Mutating a minibinder against an Acetoanaerobium DUF3786 domain-containing protein

Target sequence: MSLTDDRQGRVPFEYIREKFSKANPEIMAINTFSKLIDSTIHMDFMGRPYAVEHPSGKIFDENNKEVEFYTVRTLFLRFLVNGQGIKPTGKDVTYKDIPGGLVYYPNFSKRTIERLAKSYGSDLEKFESDMQSIGAVKVLQGDKAYKFPFMNETYMTFIIWEKDEEFPPAANILFDQNIQFYFDAEDLAVVPDVAIDIIKNKGIMPDWIGLYKKKSI

Starting binder sequence: SERLRRYIKRFFDVNFQARYIGDDEFEEGLDEFIEENGDEFDEDSDDLYDDAEDALEEFMDEYDEENQ

The predicted pose of the binder on its target:
């Protein structure tokens, strides 16, 4: 049965891969604070080094294993193609503050904020352990909060409020204001969702078997 | 009350973090808070609004001090 497939994942990926292949890799590296060495763009993703070959768009982790999941590859290539070279501002914003973010907020909240609260809102010890495993830096906000890089000089802060007798668990997600110069609101609904998967896996890219889902059978 | 302070802090922490709350958002946020959480309190609506406003001002002062 091949009912639900990766057409949305494959089609957006192939579109950006073609744009990537025709873009100047020196300009992309400059505009994303990446390093170009012999047609390979070197960058960090969630605190670990990755290599992006140009013009193929193949992406390899620090162990030289190819990244296959379309969603993640699409984010890498859009980051590289669309990046505008803006350094962190030190000012945090919410998703609603991003151009277009208000319109997409219900989807963003369901995919990211609600998921984050459900994942960690009953177990702050696990939240802290997982965030520490990726080298995230503790910040003072909510009950527990941690700041970490996503790609190169882009940053997110995850904030958890633990459930108690009066409140269900809650979460929020902040971005450094420069994020809008690398990702649009649609991508930013995906960015923290991907980050949660990796954080839950102790900073290692999960094996999303079949490129599509954990279970495509 | 302390319960109200906790509700205000949680509501504004969750919904308005890292944002400057301007005058328009201040009043709109208080109205929204009362609409969503007013049933949790027995106070008269005018008294609750005043107390929530005081709690929000206190929250804003604490936030500004922590982010100097």
């Amino acid at each position: 049965m091949s009912l639900t497939d990766d057409r949305q994942g494959r089609v957006p990926f192939e579109y950006i891969r073609e744009k990537f292949s025709k873009a100047n890799p020196e300009i992309m590296a400059i505009n994303t604070f990446s390093k170009l060495i012999d047609s390979t763009i070197h960058m960090d993703f969630m605190g670990r080094p990755y290599a992006v070959e140009h013009p193929s768009g193949k992406i390899f982790d620090e162990n030289n294993k190819e990244v296959e999941f379309y969603t993640v590859r699409t984010l890498f290539l859009r980051f590289l193609v669309n990046g505008q070279g803006i350094k962190p501002t030190g000012k945090d914003v919410t998703y609603k503050d991003i151009p277009g973010g208000l319109v997409y907020y219900p989807n963003f909240s369901k995919r990211t904020i609600e998921r984050l609260a459900k994942s960690y809102g009953s177990d702050l010890e696990k939240f802290e352990s997982d965030m520490q495993s990726i080298g995230a830096v503790k910040v003072l906000q909510g009950d527990k909060a941690y700041k970490f890089p996503f790609m190169n000089e882009t940053y997110m802060t995850f904030i958890i409020w633990e459930k108690d007798e009066e409140f269900p668990p809650a979460a929020n997600i902040l971005f450094d204001q420069n994020i809008q110069f690398y990702f649009d609101a649609e991508d930013l609904a995906v960015v923290p969702d991907v980050a949660i998967d990796i954080i839950k896996n102790k900073g290692i890219m999960p094996d999303w078997i079949g490129l599509y889902k954990k279970k495509s059978i | 009350s302390e319960r109200l302070r906790r509700y205000i802090k949680r509501f504004f922490d969750v919904n308005f973090q890292a944002r400057y709350i301007g005058d328009d958002e201040f009043e709109e946020g208080l109205d929204e808070f009362i609409e969503e959480n007013g049933d949790e309190f027995d106070e008269d609506s005018d008294d609750l609004y005043d107390d929530a406003e005081d709690a929000l001002e206190e929250f804003m002062d604490e936030y500004d001090e922590e982010n100097q």

Every structure and outcome here is a model's prediction, plausible but never measured.

1. Q: The starting design has no reliable placement on the target, so no contacts can be assigned to Arg10 or Val14 in its first helix. What happens when R10F/V14Y makes both aromatic? A: Computed binding goes down, and the placement remains uncertain. The starting design stays the incumbent, the best design so far.

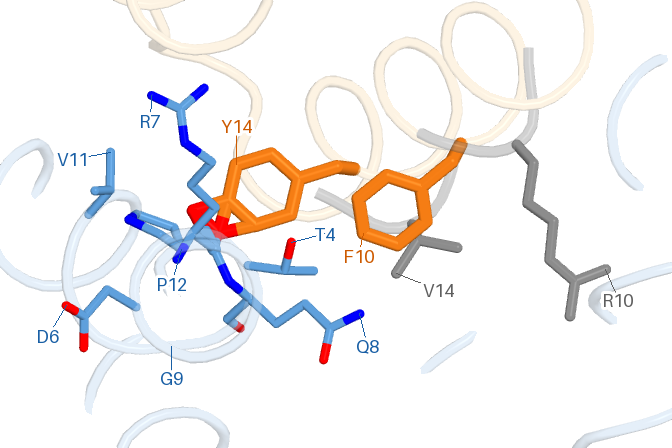
R10F/V14Y near target Asp6, Arg7 and Val11, with the old binder laid onto the new pose; old side chains are gray, new ones orange and target residues blue. In every panel, a dashed line is a polar contact in that particular model; the text goes by what most predictions agree on, which may be fewer bonds.

2. Q: R3N/D13I removes two opposite charges from helix 1, neither with a known partner. How does this candidate fare? A: It is computed to be unfavorable. It finds no definite site either, leaving no contacts to explain the result.

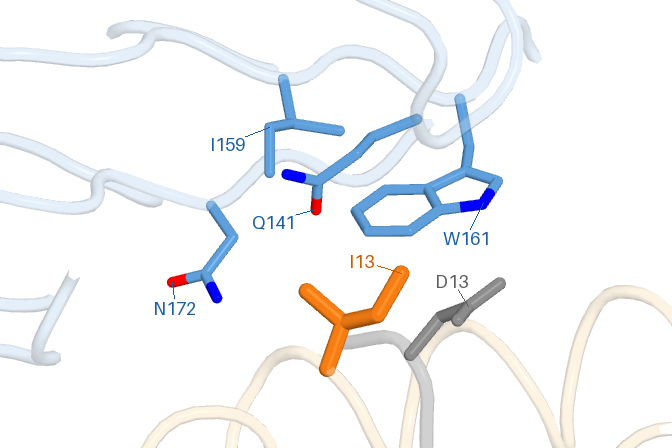
D13I with target Gln141, Ile159, Trp161 and Asn172.

3. Q: What about R6H/R19Q, which replaces arginines of undetermined role in helix 1 and the following loop? A: Predicted affinity decreases. The binder gives up positive charge, but without a dependable pose we cannot say whether that is the cause.

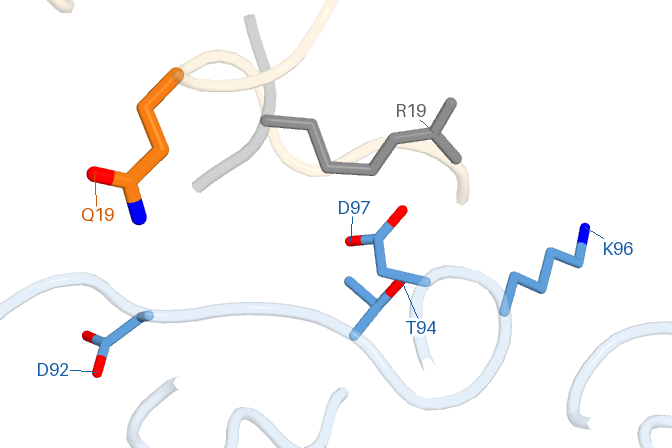
R19Q with target Asp92, Thr94, Lys96 and Asp97.

4. Q: Binder Tyr7 and Val14 likewise have no assigned partners. Does Y7R/V14M, with its two long, flexible side chains, help or hurt? A: It is expected to hurt. The docking is still unresolved, and the starting design remains the incumbent.

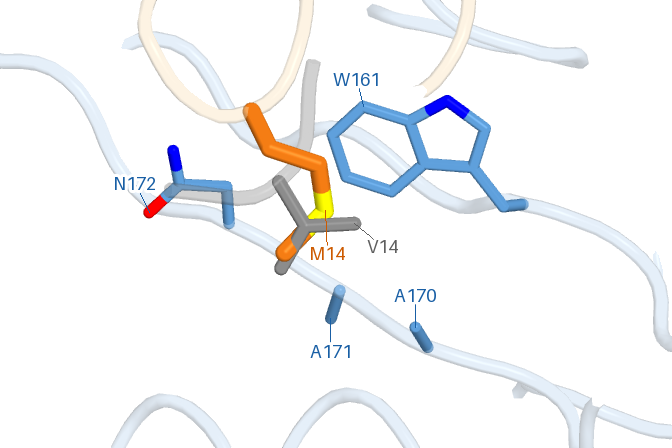
V14M with target Trp161, Ala170 and Asn172.

5. Q: Q17P/N37F replaces two amides with no established contacts, putting proline in the loop after helix 1 and phenylalanine in helix 2. What follows? A: Predicted affinity increases, and both mutations are carried forward. The binder now has a well-defined pose. Its Pro17 rests against target Thr94, Asn172 and Leu174 and makes a backbone hydrogen bond to target Gln141, while its Phe37 has no consistent partner. Proline restricts the backbone and offers a compact nonpolar ring, so it may hold the loop in a shape that suits this patch. The mutations arrive together, however, so neither earns sole credit.

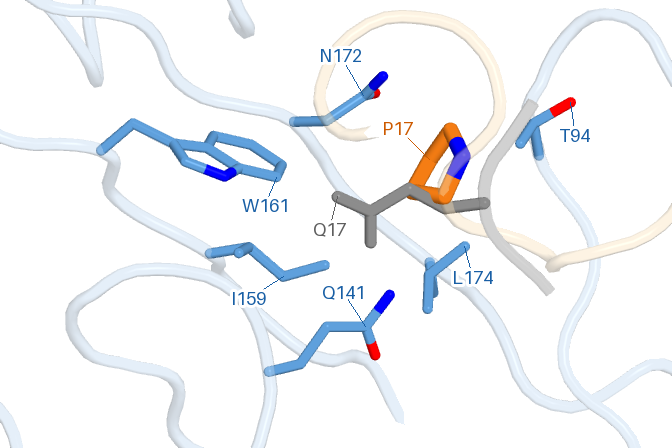
Q17P with target Thr94, Gln141, Asn172 and Leu174.

6. Q: In the new incumbent, Asp13 and Val14 both lean on target Trp161. Val14 also touches target Ala170 and has a backbone hydrogen bond to target Asn172. What does shrinking both with D13G/V14A do? A: Computed binding goes down sharply, and the pose becomes uncertain. Smaller side chains probably cover less of the tryptophan ring, and glycine may also loosen the helix.

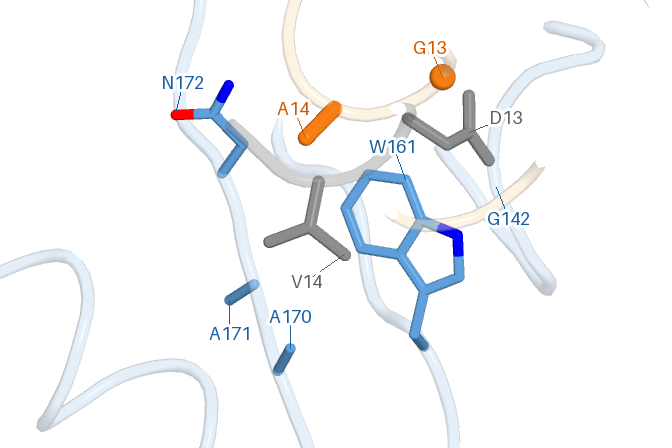
D13G/V14A with target Trp161, Ala170 and Asn172.

7. Q: Y7F/V14M/P17K alters three contact points: binder Tyr7 on target Phe167, Val14 on target Trp161 and Ala170, and Pro17 on the patch around target Leu174. Which way does the prediction move? A: Predicted affinity decreases greatly, and no clear binding mode survives. Methionine and lysine are longer and floppier than the residues they replace, which could spoil a close fit, though the three effects cannot be separated.

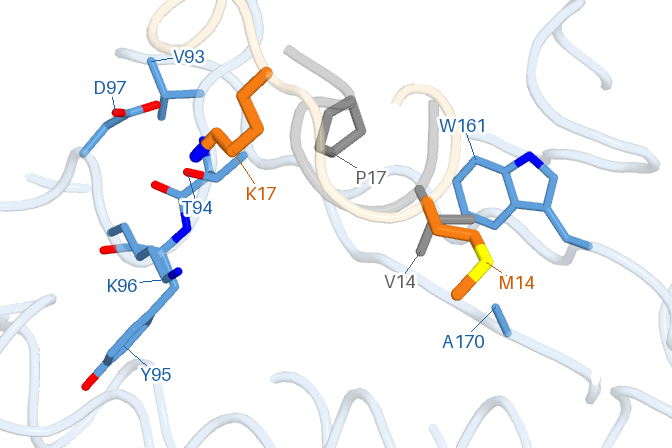
V14M/P17K laid onto the earlier design's pose, with target Thr94, Asp97, Trp161 and Ala170.

8. Q: Binder Arg10 lies against target Trp161 and Phe167 and hydrogen bonds to the target backbone at Glu162 and Pro168. Binder Arg19 has no regular contact. What comes of R10N/R19G? A: The pair is computed to be strongly unfavorable, with no trustworthy pose. Asparagine is probably too short to span the rings and reach the backbone as arginine does, and glycine may make the loop more mobile.

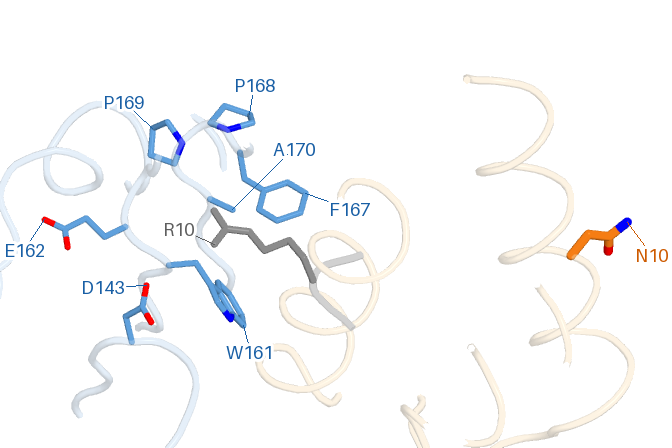
R10N laid onto the earlier design's pose, with target Trp161, Glu162, Phe167 and Pro168.

9. Q: P17Q/E53K restores the original glutamine beside target Thr94, Asn172 and Leu174, and reverses the charge of binder Glu53, a helix 3 residue without a lasting target contact. What should we expect? A: Computed binding goes far down, and the binder loses its defined placement even though it keeps Phe37. This fits a role for proline in shaping the loop, although Lys53 could contribute to the loss.

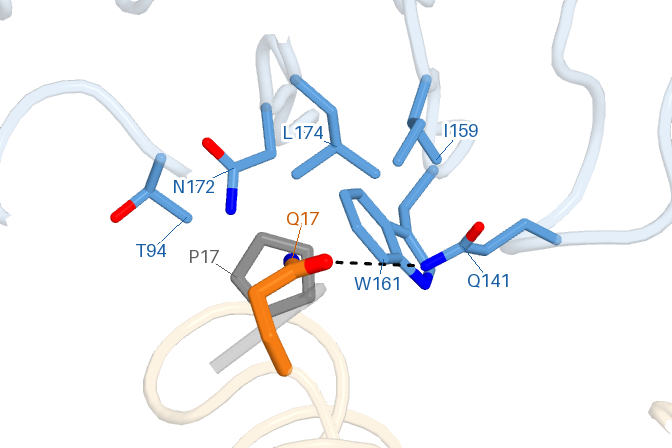
P17Q with target Thr94, Gln141, Asn172 and Leu174.

10. Q: Binder Arg10 and Val14 share target Trp161 as a partner. How does the hydrophobic pair R10I/V14L compare? A: It is expected to hurt badly, and the model cannot settle on a complex. Isoleucine has no side-chain hydrogen bond donors to replace those of arginine, and leucine may fit poorly where valine sat. Hydrophobicity alone seems insufficient beside this ring.

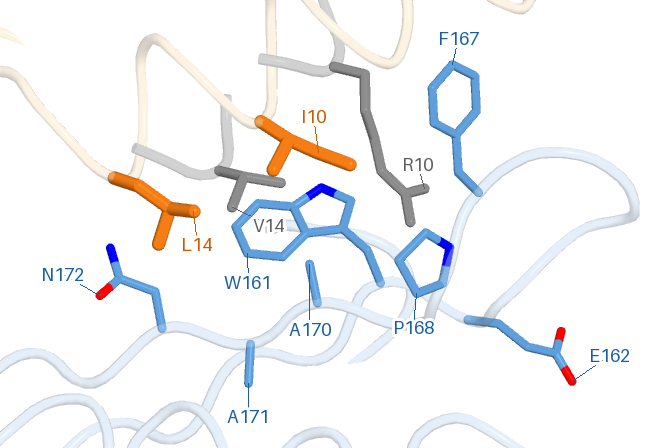
R10I/V14L with target Trp161, Glu162, Phe167 and Ala170.

11. Q: Y7W/V14I enlarges the binder's ring on target Phe167 and adds a carbon to its valine on target Trp161 and Ala170. What does the extra bulk do? A: Predicted affinity decreases, though the pose holds. Binder Ile14 keeps the contacts of valine, while Trp7 touches target Glu166 and Phe167 and hydrogen bonds to the glutamate. These contacts do not explain the decline; an added hydrogen bond need not make a better design.

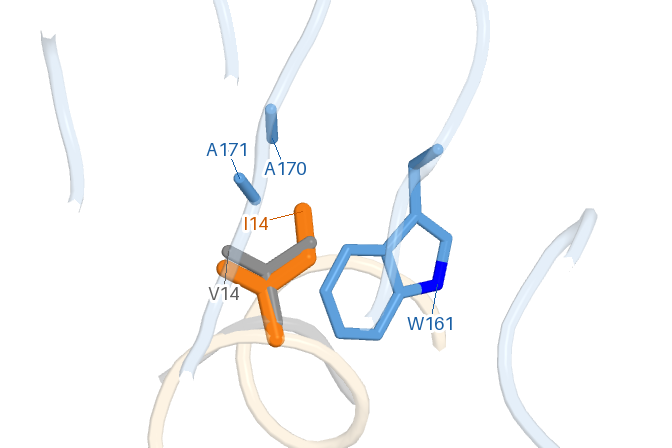
V14I with target Trp161, Ala170 and Ala171.

12. Q: Suppose Y7L/P17Y removes the aromatic ring facing target Phe167 and puts one in place of the proline by target Thr94 and Leu174. What then? A: The candidate is computed to be highly unfavorable and cannot be placed with confidence. Tyrosine may be too bulky for the proline's site and lacks its backbone constraint. The share due to Leu7 is unknown.

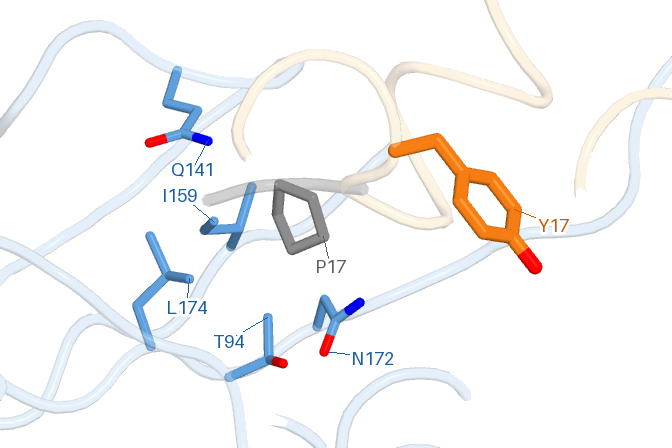
P17Y laid onto the earlier design's pose, with target Thr94, Gln141, Asn172 and Leu174.

13. Q: Binder Arg6 forms a salt bridge with target Glu166, and binder Asp13 touches target Trp161. How does R6K/D13Y, keeping the positive charge and adding a ring, perform? A: Computed binding goes down steeply, leaving no reliable pose. Lysine may not reproduce the reach and hydrogen bond geometry of arginine, or tyrosine may crowd the tryptophan.

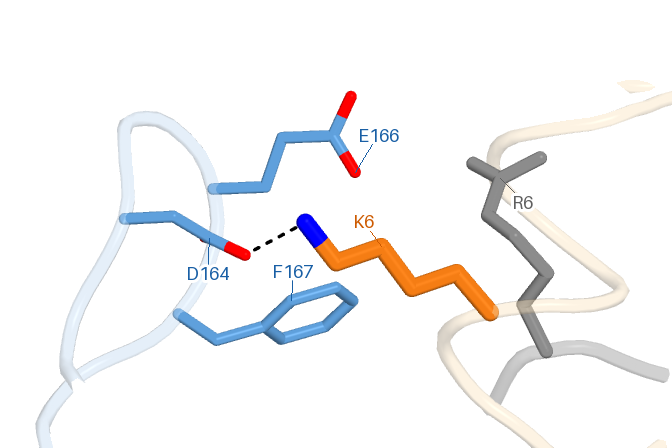
R6K with target Asp164, Glu166 and Phe167.

14. Q: R6E/D13I/P17K reverses the charge facing target Glu166, sets a hydrophobe by target Trp161 and replaces the proline on target Leu174. What is the combined effect? A: Predicted affinity decreases by a wide margin, and the interface is no longer defined. Repulsion between binder Glu6 and target Glu166 is one plausible cause, and a more flexible loop is another.

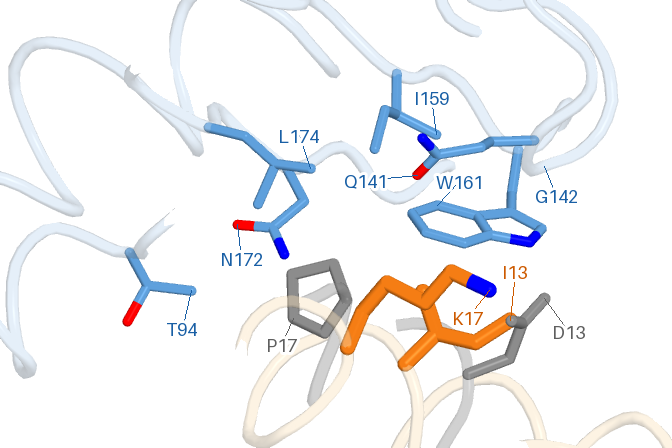
D13I/P17K with target Thr94, Gln141, Trp161 and Leu174.

15. Q: D13M/R19L makes two charged binder residues nonpolar, Asp13 beside target Trp161 and Arg19 with no persistent partner. Does that suit the target? A: It is expected to hurt a great deal, and the docking turns ambiguous. The earlier contacts offer little explanation, since methionine often sits well against tryptophan.

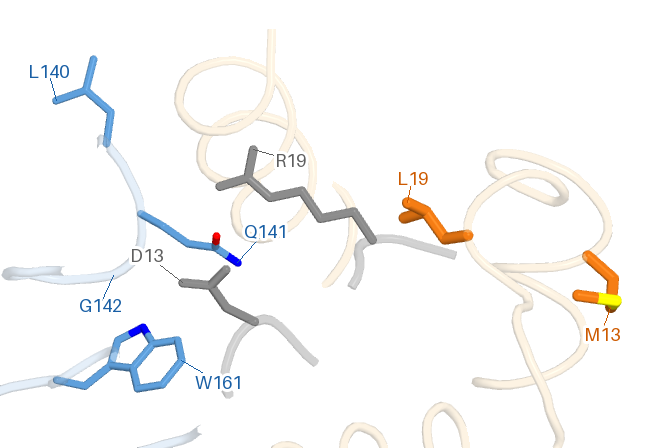
D13M/R19L laid onto the earlier design's pose, with target Leu140, Gln141 and Trp161.

16. Q: R6A/D13P/R19K trims the partner of target Glu166, puts proline next to target Trp161 and swaps the binder's unpaired Arg19 for lysine. Where does this candidate land? A: It is computed to be very unfavorable, with no convincing pose. Alanine cannot form the salt bridge, and proline, lacking a backbone NH, probably disturbs helix 1. The incumbent still carries only Q17P/N37F.

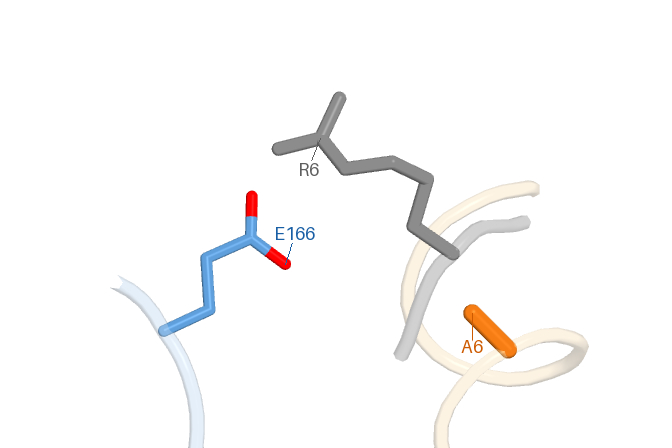
R6A with target Glu166.

17. Q: Binder Glu53 and Tyr63 sit in helix 3, and neither consistently meets the target. What does E53R/Y63W do? A: Computed binding goes up, and this candidate becomes the incumbent. Neither new residue gains a stable target contact, so the effect is presumably indirect, perhaps through the fold or the binder's reduced negative charge. Tolerance of Arg53 also suggests that losing proline was the larger problem in P17Q/E53K.

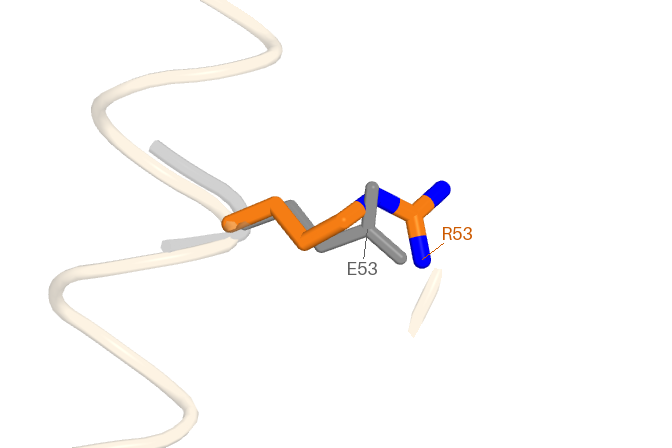
E53R, with no target residue near enough to draw.

18. Q: Binder Tyr7 now touches both Glu166 and Phe167 of the target, while Phe59 and Asp64 in binder helix 3 have no regular target partners. How does Y7M/F59V/D64E fare? A: It is expected to help, and all three mutations are kept. Met7 touches the same two residues. Binder Arg10 gains a salt bridge with target Asp164 and binder Phe11 meets target Phe167, while binder Asp13 loses its packing and hydrogen bond with target Trp161. Helix 1 may be settling differently against the target loop, but no single mutation can be credited.

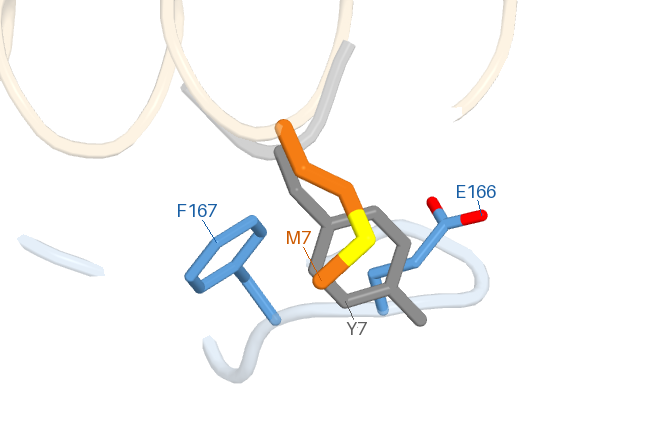
Y7M with target Glu166 and Phe167.

The best design overall is candidate 18, which carries Y7M/Q17P/N37F/E53R/F59V/Y63W/D64E. Its interface is confidently modelled, and its predicted binding is far better than that of the starting design.

Final binder sequence: SERLRRMIKRFFDVNFPARYIGDDEFEEGLDEFIEEFGDEFDEDSDDLYDDARDALEEVMDEWEEENQ

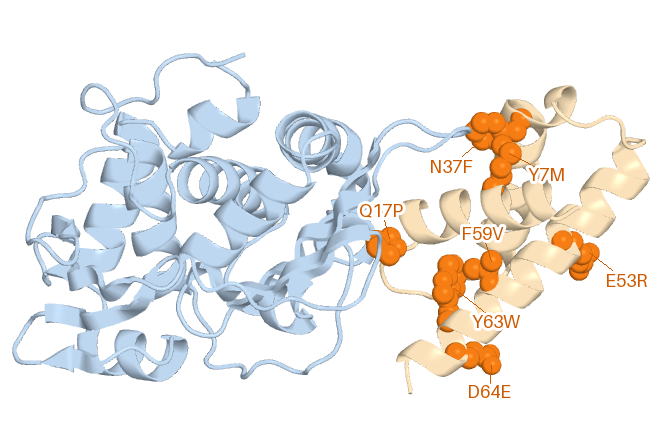
The final complex, with the target pale blue, the binder pale orange and side chains that differ from the start as orange spheres.

So what does this target want from a binder? The predictions favor a helix that brings positive charge to the target's acidic loop and nonpolar surface to its aromatic rings. Binder Arg3 and Arg6 pair with target Glu166, while binder Met7, Phe11 and Phe37 gather around target Phe167. Binder Arg10 does both jobs, lying along target Trp161 and Phe167 while reaching target Asp164 and the loop backbone.

Further along the binder, the predictions favor a compact valine at 14 against target Trp161 and Ala170, and proline at 17 against target Thr94, Asn172 and Leu174. Polar loop residues complete the interface, with binder Arg19 and Tyr20 hydrogen bonding to target Gln141 and Asp97, respectively.

The predictions argue against replacing the binder's Arg6, Arg10, Pro17 or Arg19, resizing Val14, or putting glycine or proline into helix 1. Every candidate that replaces binder Asp13 also fares worse, although its contact with target Trp161 is absent from the final design. Since all these mutations come in combinations, the evidence for the overall pattern is firmer than that for any one position.